The target is a bacterial polyketide cyclase/dehydrase.

Target sequence: MTTSWSRSYCQEITASPEKVWAVLADVSTWKEWNAGVEAIEIEGAFASGVWFSMVLPDNEVFRSQLIDVSVPLHFVDATWIGETVVRVTHSIEPLPMDRCRVTFTANAEGPEAQDIGDGASADFPEVLVSLAMYVEKR

Starting minibinder, 94 residues: MSEFEEVMMIFFSLQRRIGMAFLKAIQERMRAEEALGKESKEAKRLLRKQKKLLALADDVEETREKFMKGELSNEEGLKYLEKAAKRFKKILGT

Structure prediction before any mutation:
């Protein structure tokens, strides 16, 4: 009846957790390190319950909702594809010497969770590397 | 930014666009199956589109990994990306 799927990717970043959080929580930066993004439009503050949209060149959009924002530790967003929900947890673990480990965990639950989860998370390793480069240059 | 890094960014951009189109195709197919039935022409068309996008996504990922390993030159990577982008546009038109 219900299918469950999960996958995690992580990246060590030579930057403080606070610095990484500032970038993650500022959706206007996402196009700078998430190369497939044309624009992000958020419908309020970066807080639980707030919706945001990824805008594509042909005016297609995917809407996601922030469902848990725990400053500066993690946030979770949710995107519905039919009855299947994809949740992505963005976690920051402090490491010694002003470093951290950032983990993106995708969880998909519902019909075709594996295909949907794979599609939603396929570029996460590359997104994480780009995030690290962006943050470390700042 | 090196030419290598520029080519890698083009790979990443294309991969994200294919992934988003793939998720959209799944969403549209599920809606068509619910409204018109799994065996309808529209549901079957969207399923084929979904499968073509997945195949392209896999092909692009595999090629990017070869490029990262140095198995393709910057010029070879760019030529591949041009062909992949044309294939992507063709699939979107189905």

All structures here were computed, and every verdict on binding is a prediction from a modelled interface, not a measurement.

## Design 1

Arg29→Tyr with Met30→Phe, in the binder's first helix, was predicted to lower affinity sharply. Arg29 had formed a salt bridge with the target's loop residue Glu112, and Met30 had packed against it. The aromatic pair gave no reliable complex, possibly through lost charge pairing, added bulk or both.

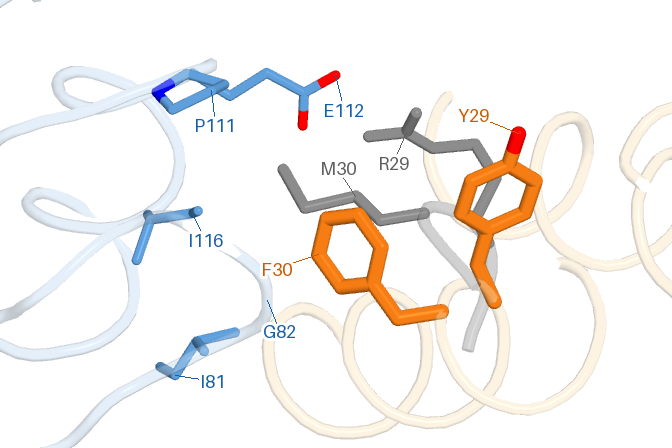
Arg29→Tyr and Met30→Phe near target Glu112 and Ile116, with old side chains gray, new ones orange and target residues blue. These views use one predicted model apiece and draw its polar contacts as dashes; only those that persist from model to model count as bonds in the text.

## Design 2

Next to the starting design, Phe12→Pro with Gln27→Glu was predicted to bind better. Proline kept phenylalanine's contact with target Glu126, while glutamate, like glutamine, only grazed the region around target Ile81. Binder Lys24 gained a hydrogen bond to the backbone of target Val61. That may have helped, but neither swap could be credited alone. The pair became the current lead.

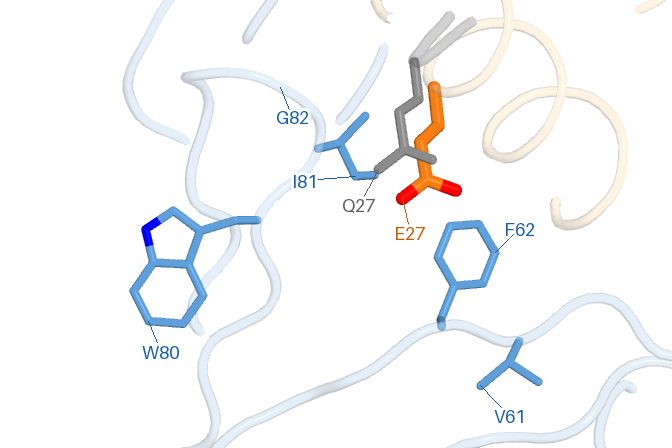
Gln27→Glu near target Phe62, Trp80 and Ile81.

## Design 3

Arg16→Tyr with Leu23→Phe was expected to bind far less tightly than the current lead. Arg16 had rested against target Ala35 and Asp123, and Leu23 among target Phe62, Ile116, Gly119 and Ala120. No dependable pose emerged. Removing a positive charge beside an aspartate and enlarging a nestled side chain were both plausible causes.

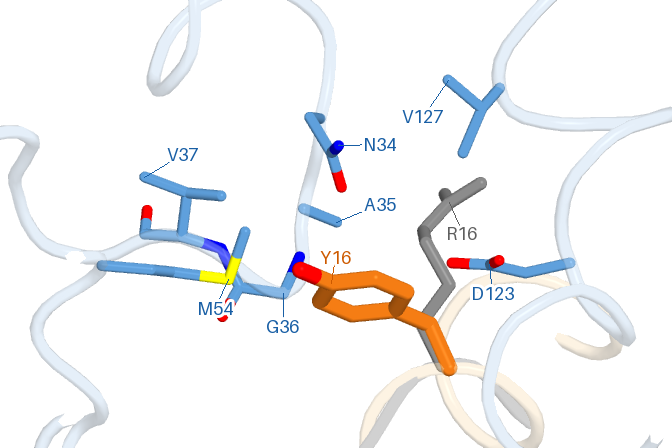
Arg16→Tyr, overlaid on the earlier pose, near target Ala35 and Asp123.

## Design 4

Glu27→Tyr was predicted to lower affinity. Tyrosine packed against target Glu60, and the binder shifted. Its Arg16 and Lys24 gained salt bridges to target Glu126 and Asp58, but Lys24 lost target Glu60 and Val61, and binder Met20 left target Phe62. The new contacts apparently did not repay the losses.

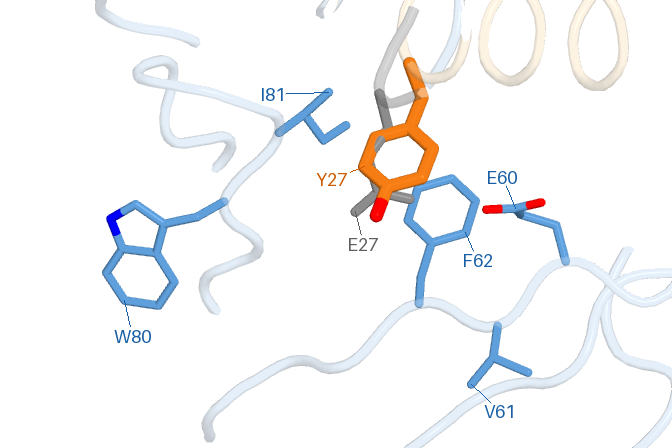
Glu27→Tyr near target Glu60 and Phe62.

## Design 5

Compared with the current lead, Lys24→Met bound worse in the model. Methionine still packed against target Glu60 and Phe62 but could not donate the hydrogen bond to the target's Val61 backbone. Lysine's charged tip therefore seemed to add something that a greasy chain of similar length could not.

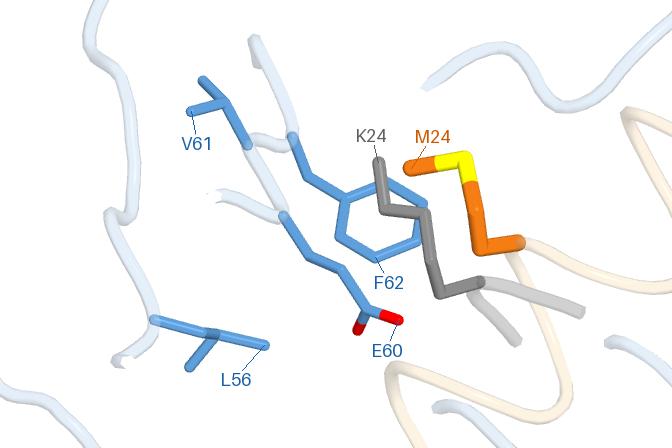
Lys24→Met near target Glu60, Val61 and Phe62.

## Design 6

Met20→Leu was expected to bind about as well as the current lead. Leucine kept the contacts with target Leu56 and Phe62 and added target Met54. Elsewhere, binder Glu27 gained target Ile81 while binder Phe22 lost target Gly119. Either hydrophobic side chain seemed acceptable, and Met20 stayed.

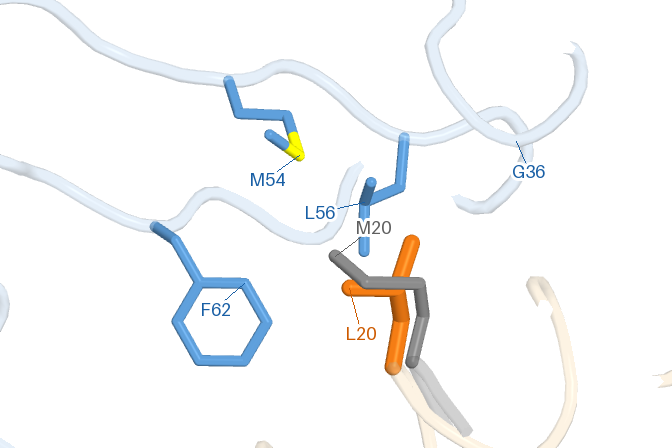
Met20→Leu near target Met54, Leu56 and Phe62.

## Design 7

Gln50→His, in the binder's second helix, was predicted to reduce affinity. Glutamine had only brushed target Glu112, whereas histidine packed against target Asp115 and hydrogen-bonded to it. Binder Ile26 and Glu27 also gained packing, so the contacts did not explain the decline.

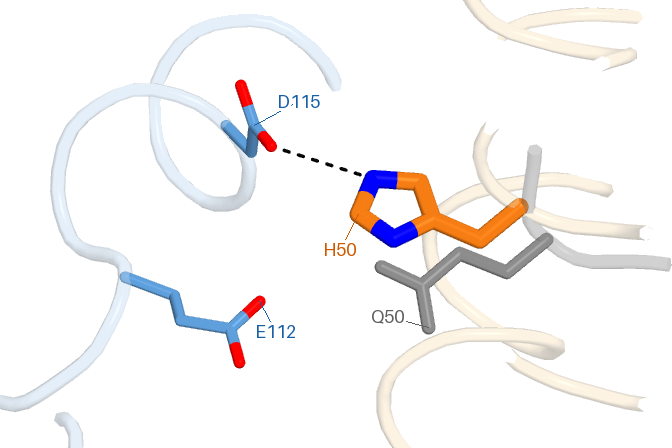
Gln50→His near target Glu112 and Asp115.

## Design 8

Against the current lead, Glu27→Met with Glu28→Gln was predicted to bind better. Met27 packed on target Phe62, which glutamate had merely skimmed. Glu28 had sat close to the like-charged target Glu60, while neutral Gln28 made no lasting contact.

The binder shifted with the same gains and losses elsewhere as in design 4, including the Arg16 and Lys24 salt bridges and contact between binder Ile26 and target Asp115. Those changes alone thus seemed insufficient, leaving hydrophobic packing, relief of repulsion or both as likely reasons. Both swaps were carried forward.

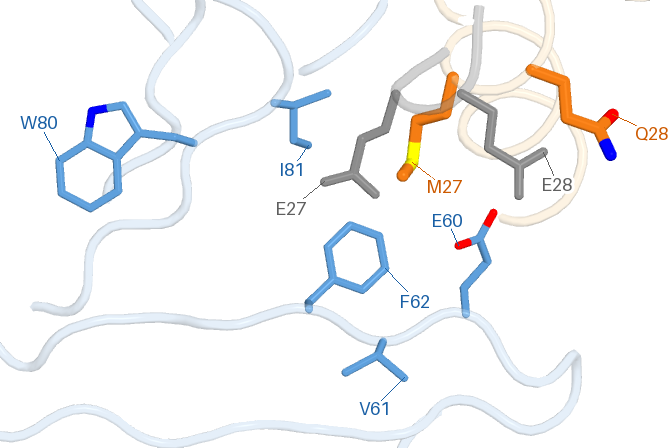
Glu27→Met and Glu28→Gln near target Glu60, Phe62 and Ile81.

## Design 9

Leu23→Glu was expected to bind much less tightly than the current lead. Leucine had filled a nonpolar patch formed by target Phe62, Ile81, Ile116, Gly119 and Ala120. With glutamate, no credible complex was found, probably because burying a charge there would cost it its water without offering a partner.

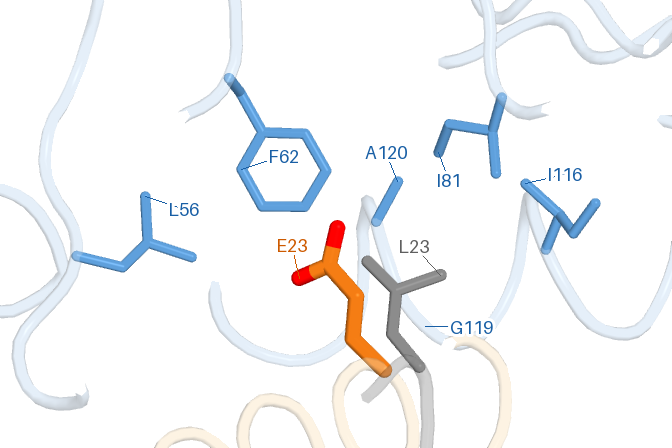
Leu23→Glu near target Phe62, Ile81 and Ile116.

## Design 10

Pro12→Lys with Leu23→Gln was predicted to weaken affinity greatly. By now Pro12 only grazed target Glu126, while Leu23 was well surrounded. The variant had no reliable pose. A polar amide in the nonpolar patch was the likelier culprit, though lysine's effect could not be separated.

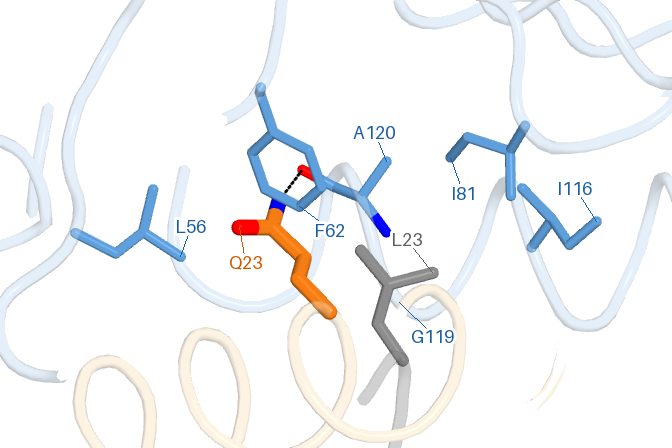
Leu23→Gln near target Phe62, Ile116 and Ala120.

## Design 11

Beside the current lead, Ile26→Tyr bound far worse in the model. Isoleucine had lain against Asp115 and Ile116 on a target helix. Tyrosine left the placement uncertain, suggesting that its long ring did not fit where the compact aliphatic group had.

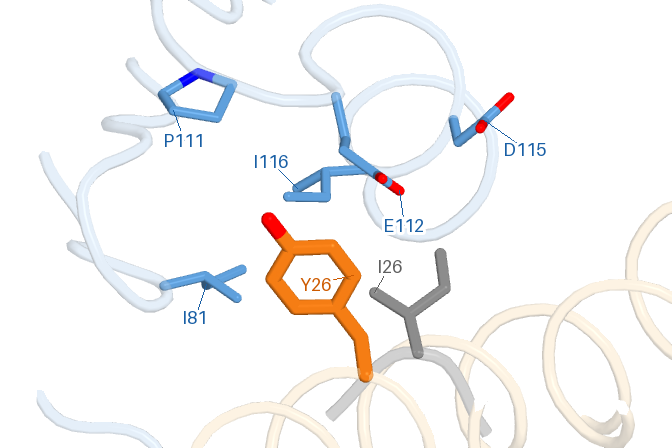
Ile26→Tyr near target Asp115 and Ile116.

## Design 12

Phe22→Tyr with Leu23→Val was expected to bind far more weakly than the current lead, and no trustworthy pose was obtained. Phe22 had packed on target Asp115, beside Leu23's patch. Valine, shorter and less suited to helices, may have underfilled that patch, but the added hydroxyl at position 22 could also have contributed.

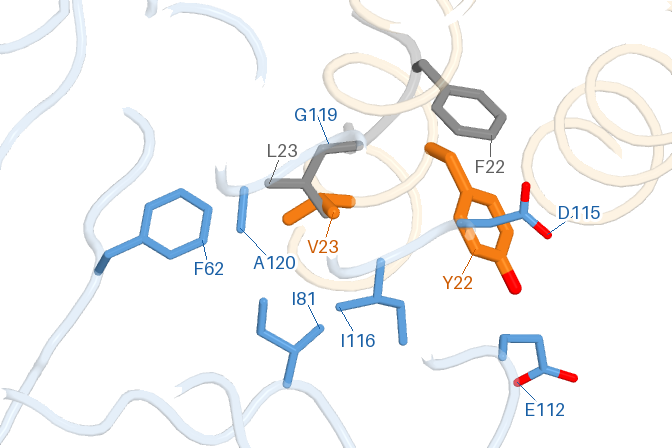
Phe22→Tyr and Leu23→Val near target Phe62, Asp115 and Ile116.

## Design 13

Phe22→Ala with Leu23→Phe was predicted to lower affinity. Ala22 gave up the contact with target Asp115, which binder Leu54 picked up. Phe23 kept most of leucine's neighbours but lost target Ile116. Both positions had thus loosened their hold on the same target helix, a possible reason for the decline.

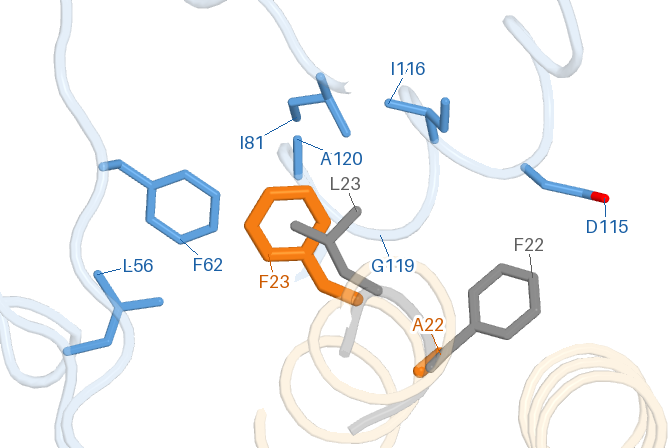
Phe22→Ala and Leu23→Phe near target Phe62, Asp115 and Ile116.

## Design 14

Relative to the current lead, Ser13→Ala with Met27→Leu was predicted to bind worse. Position 13 only brushed target Glu126 with either residue. Leu27 kept target Phe62 and added target Glu60 and Ile81. The contacts offered no clear explanation, and neither swap could be blamed individually.

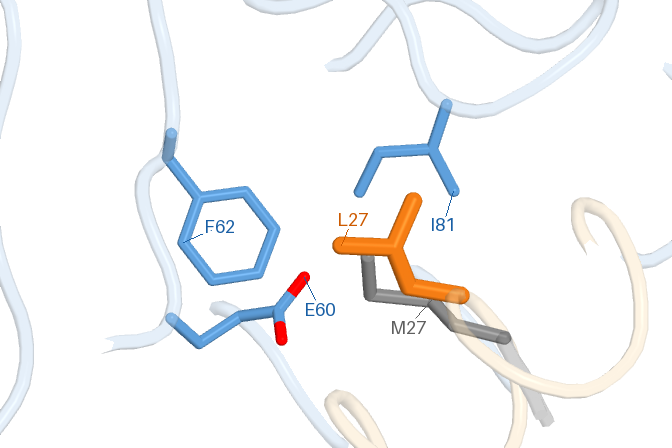
Met27→Leu near target Glu60, Phe62 and Ile81.

## Design 15

Leu23→Phe alone was expected to bind much less tightly than the current lead. The ring again touched target Phe62, Ile81, Gly119 and Ala120 but missed Ile116, suggesting that shape mattered as well as hydrophobicity. The penalty exceeded that in design 13, where the smaller Ala22 may have made room for the ring.

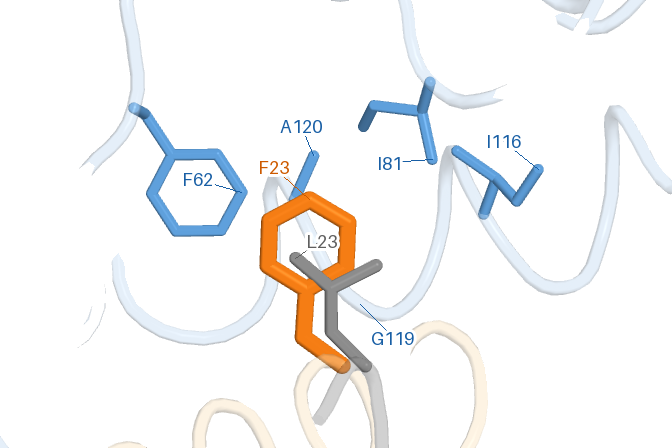
Leu23→Phe near target Phe62, Ile81 and Ile116.

## Design 16

Pro12→Leu was predicted to enhance affinity greatly. Where proline had scarcely reached target Glu126, leucine packed against both Pro125 and Glu126, and binder Met9 gained contact with target Val129. Leucine probably extended the hydrophobic contact along this target helix, and its backbone NH, which proline lacks, may have steadied the binder's own helix. This became the current lead.

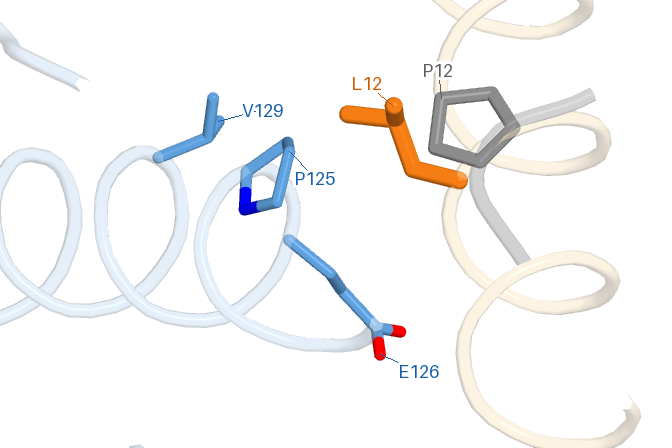
Pro12→Leu near target Pro125, Glu126 and Val129.

## Design 17

Next to the current lead, Leu23→Ala with Arg31→Lys was predicted to bind far worse. Leu23 had filled its patch, and Arg31 had formed a salt bridge with target Glu60. No convincing pose remained. Since lysine kept the charge, the gap left by alanine seemed the likelier cause, though the swaps were not separated.

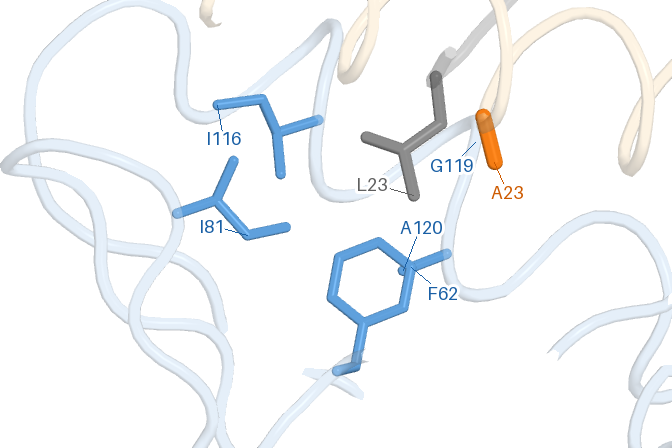
Leu23→Ala near target Phe62, Ile81 and Ile116.

## Design 18

Leu23→Gln with Arg29→Asp was expected to bind far less tightly than the current lead, and it yielded no reliable complex. Glutamine made the central hydrophobic contact polar, while aspartate replaced the salt bridge partner of target Glu112 with a like charge. Either could have been damaging.

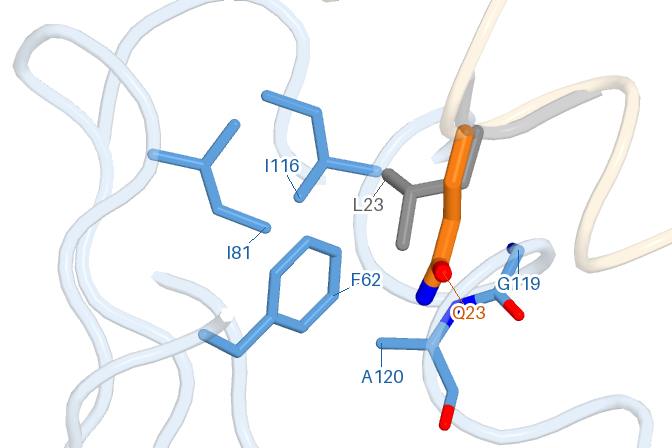
Leu23→Gln, overlaid on the earlier pose, near target Phe62, Ile81 and Ile116.

## The final design

Design 16 was the best overall, predicted to bind far better than the start and with a confidently modelled interface. Its net swaps were Phe12→Leu, Gln27→Met and Glu28→Gln.

Final sequence: MSEFEEVMMIFLSLQRRIGMAFLKAIMQRMRAEEALGKESKEAKRLLRKQKKLLALADDVEETREKFMKGELSNEEGLKYLEKAAKRFKKILGT

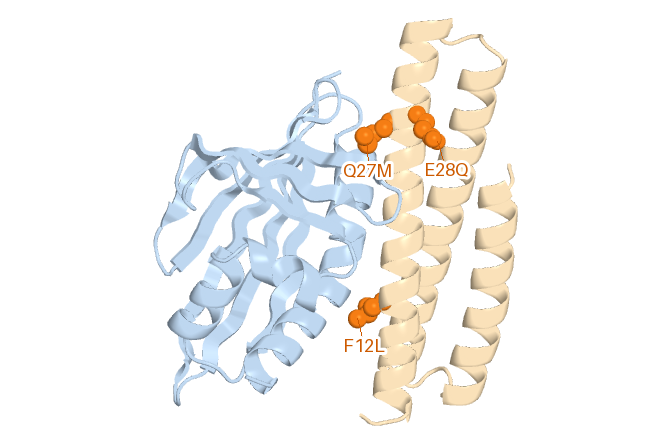
The whole final complex, with the target pale blue, the binder pale orange and side chains that differ from the start as orange spheres.

## What the target wants

The predictions favored a single binder helix carrying a hydrophobic stripe. At its centre, Leu23 filled the patch of target Phe62, Ile81, Ile116, Gly119 and Ala120, and every design replacing it fared worse. Around it, they favored compact Ile26 against target Asp115 and Ile116, Phe22 against target Asp115, Met27 against target Phe62 and Ile81, and methionine or leucine at position 20 against target Leu56. Leu12 and Met9 extended the stripe to target Pro125, Glu126 and Val129.

Along the acidic rim, the favored design paired binder Arg16 with target Glu126, Lys24 with Asp58, Arg29 with Glu112 and Arg31 with Glu60, and kept binder position 28 neutral. Of these positive residues, only Lys24 was swapped alone.

The predictions argued against charged, polar, smaller or aromatic replacements for Leu23, tyrosine at binder positions 26 or 27, methionine at 24, proline at 12 and histidine at 50. Acidic side chains facing the target's carboxylates also looked unfavorable, although that evidence came from paired swaps.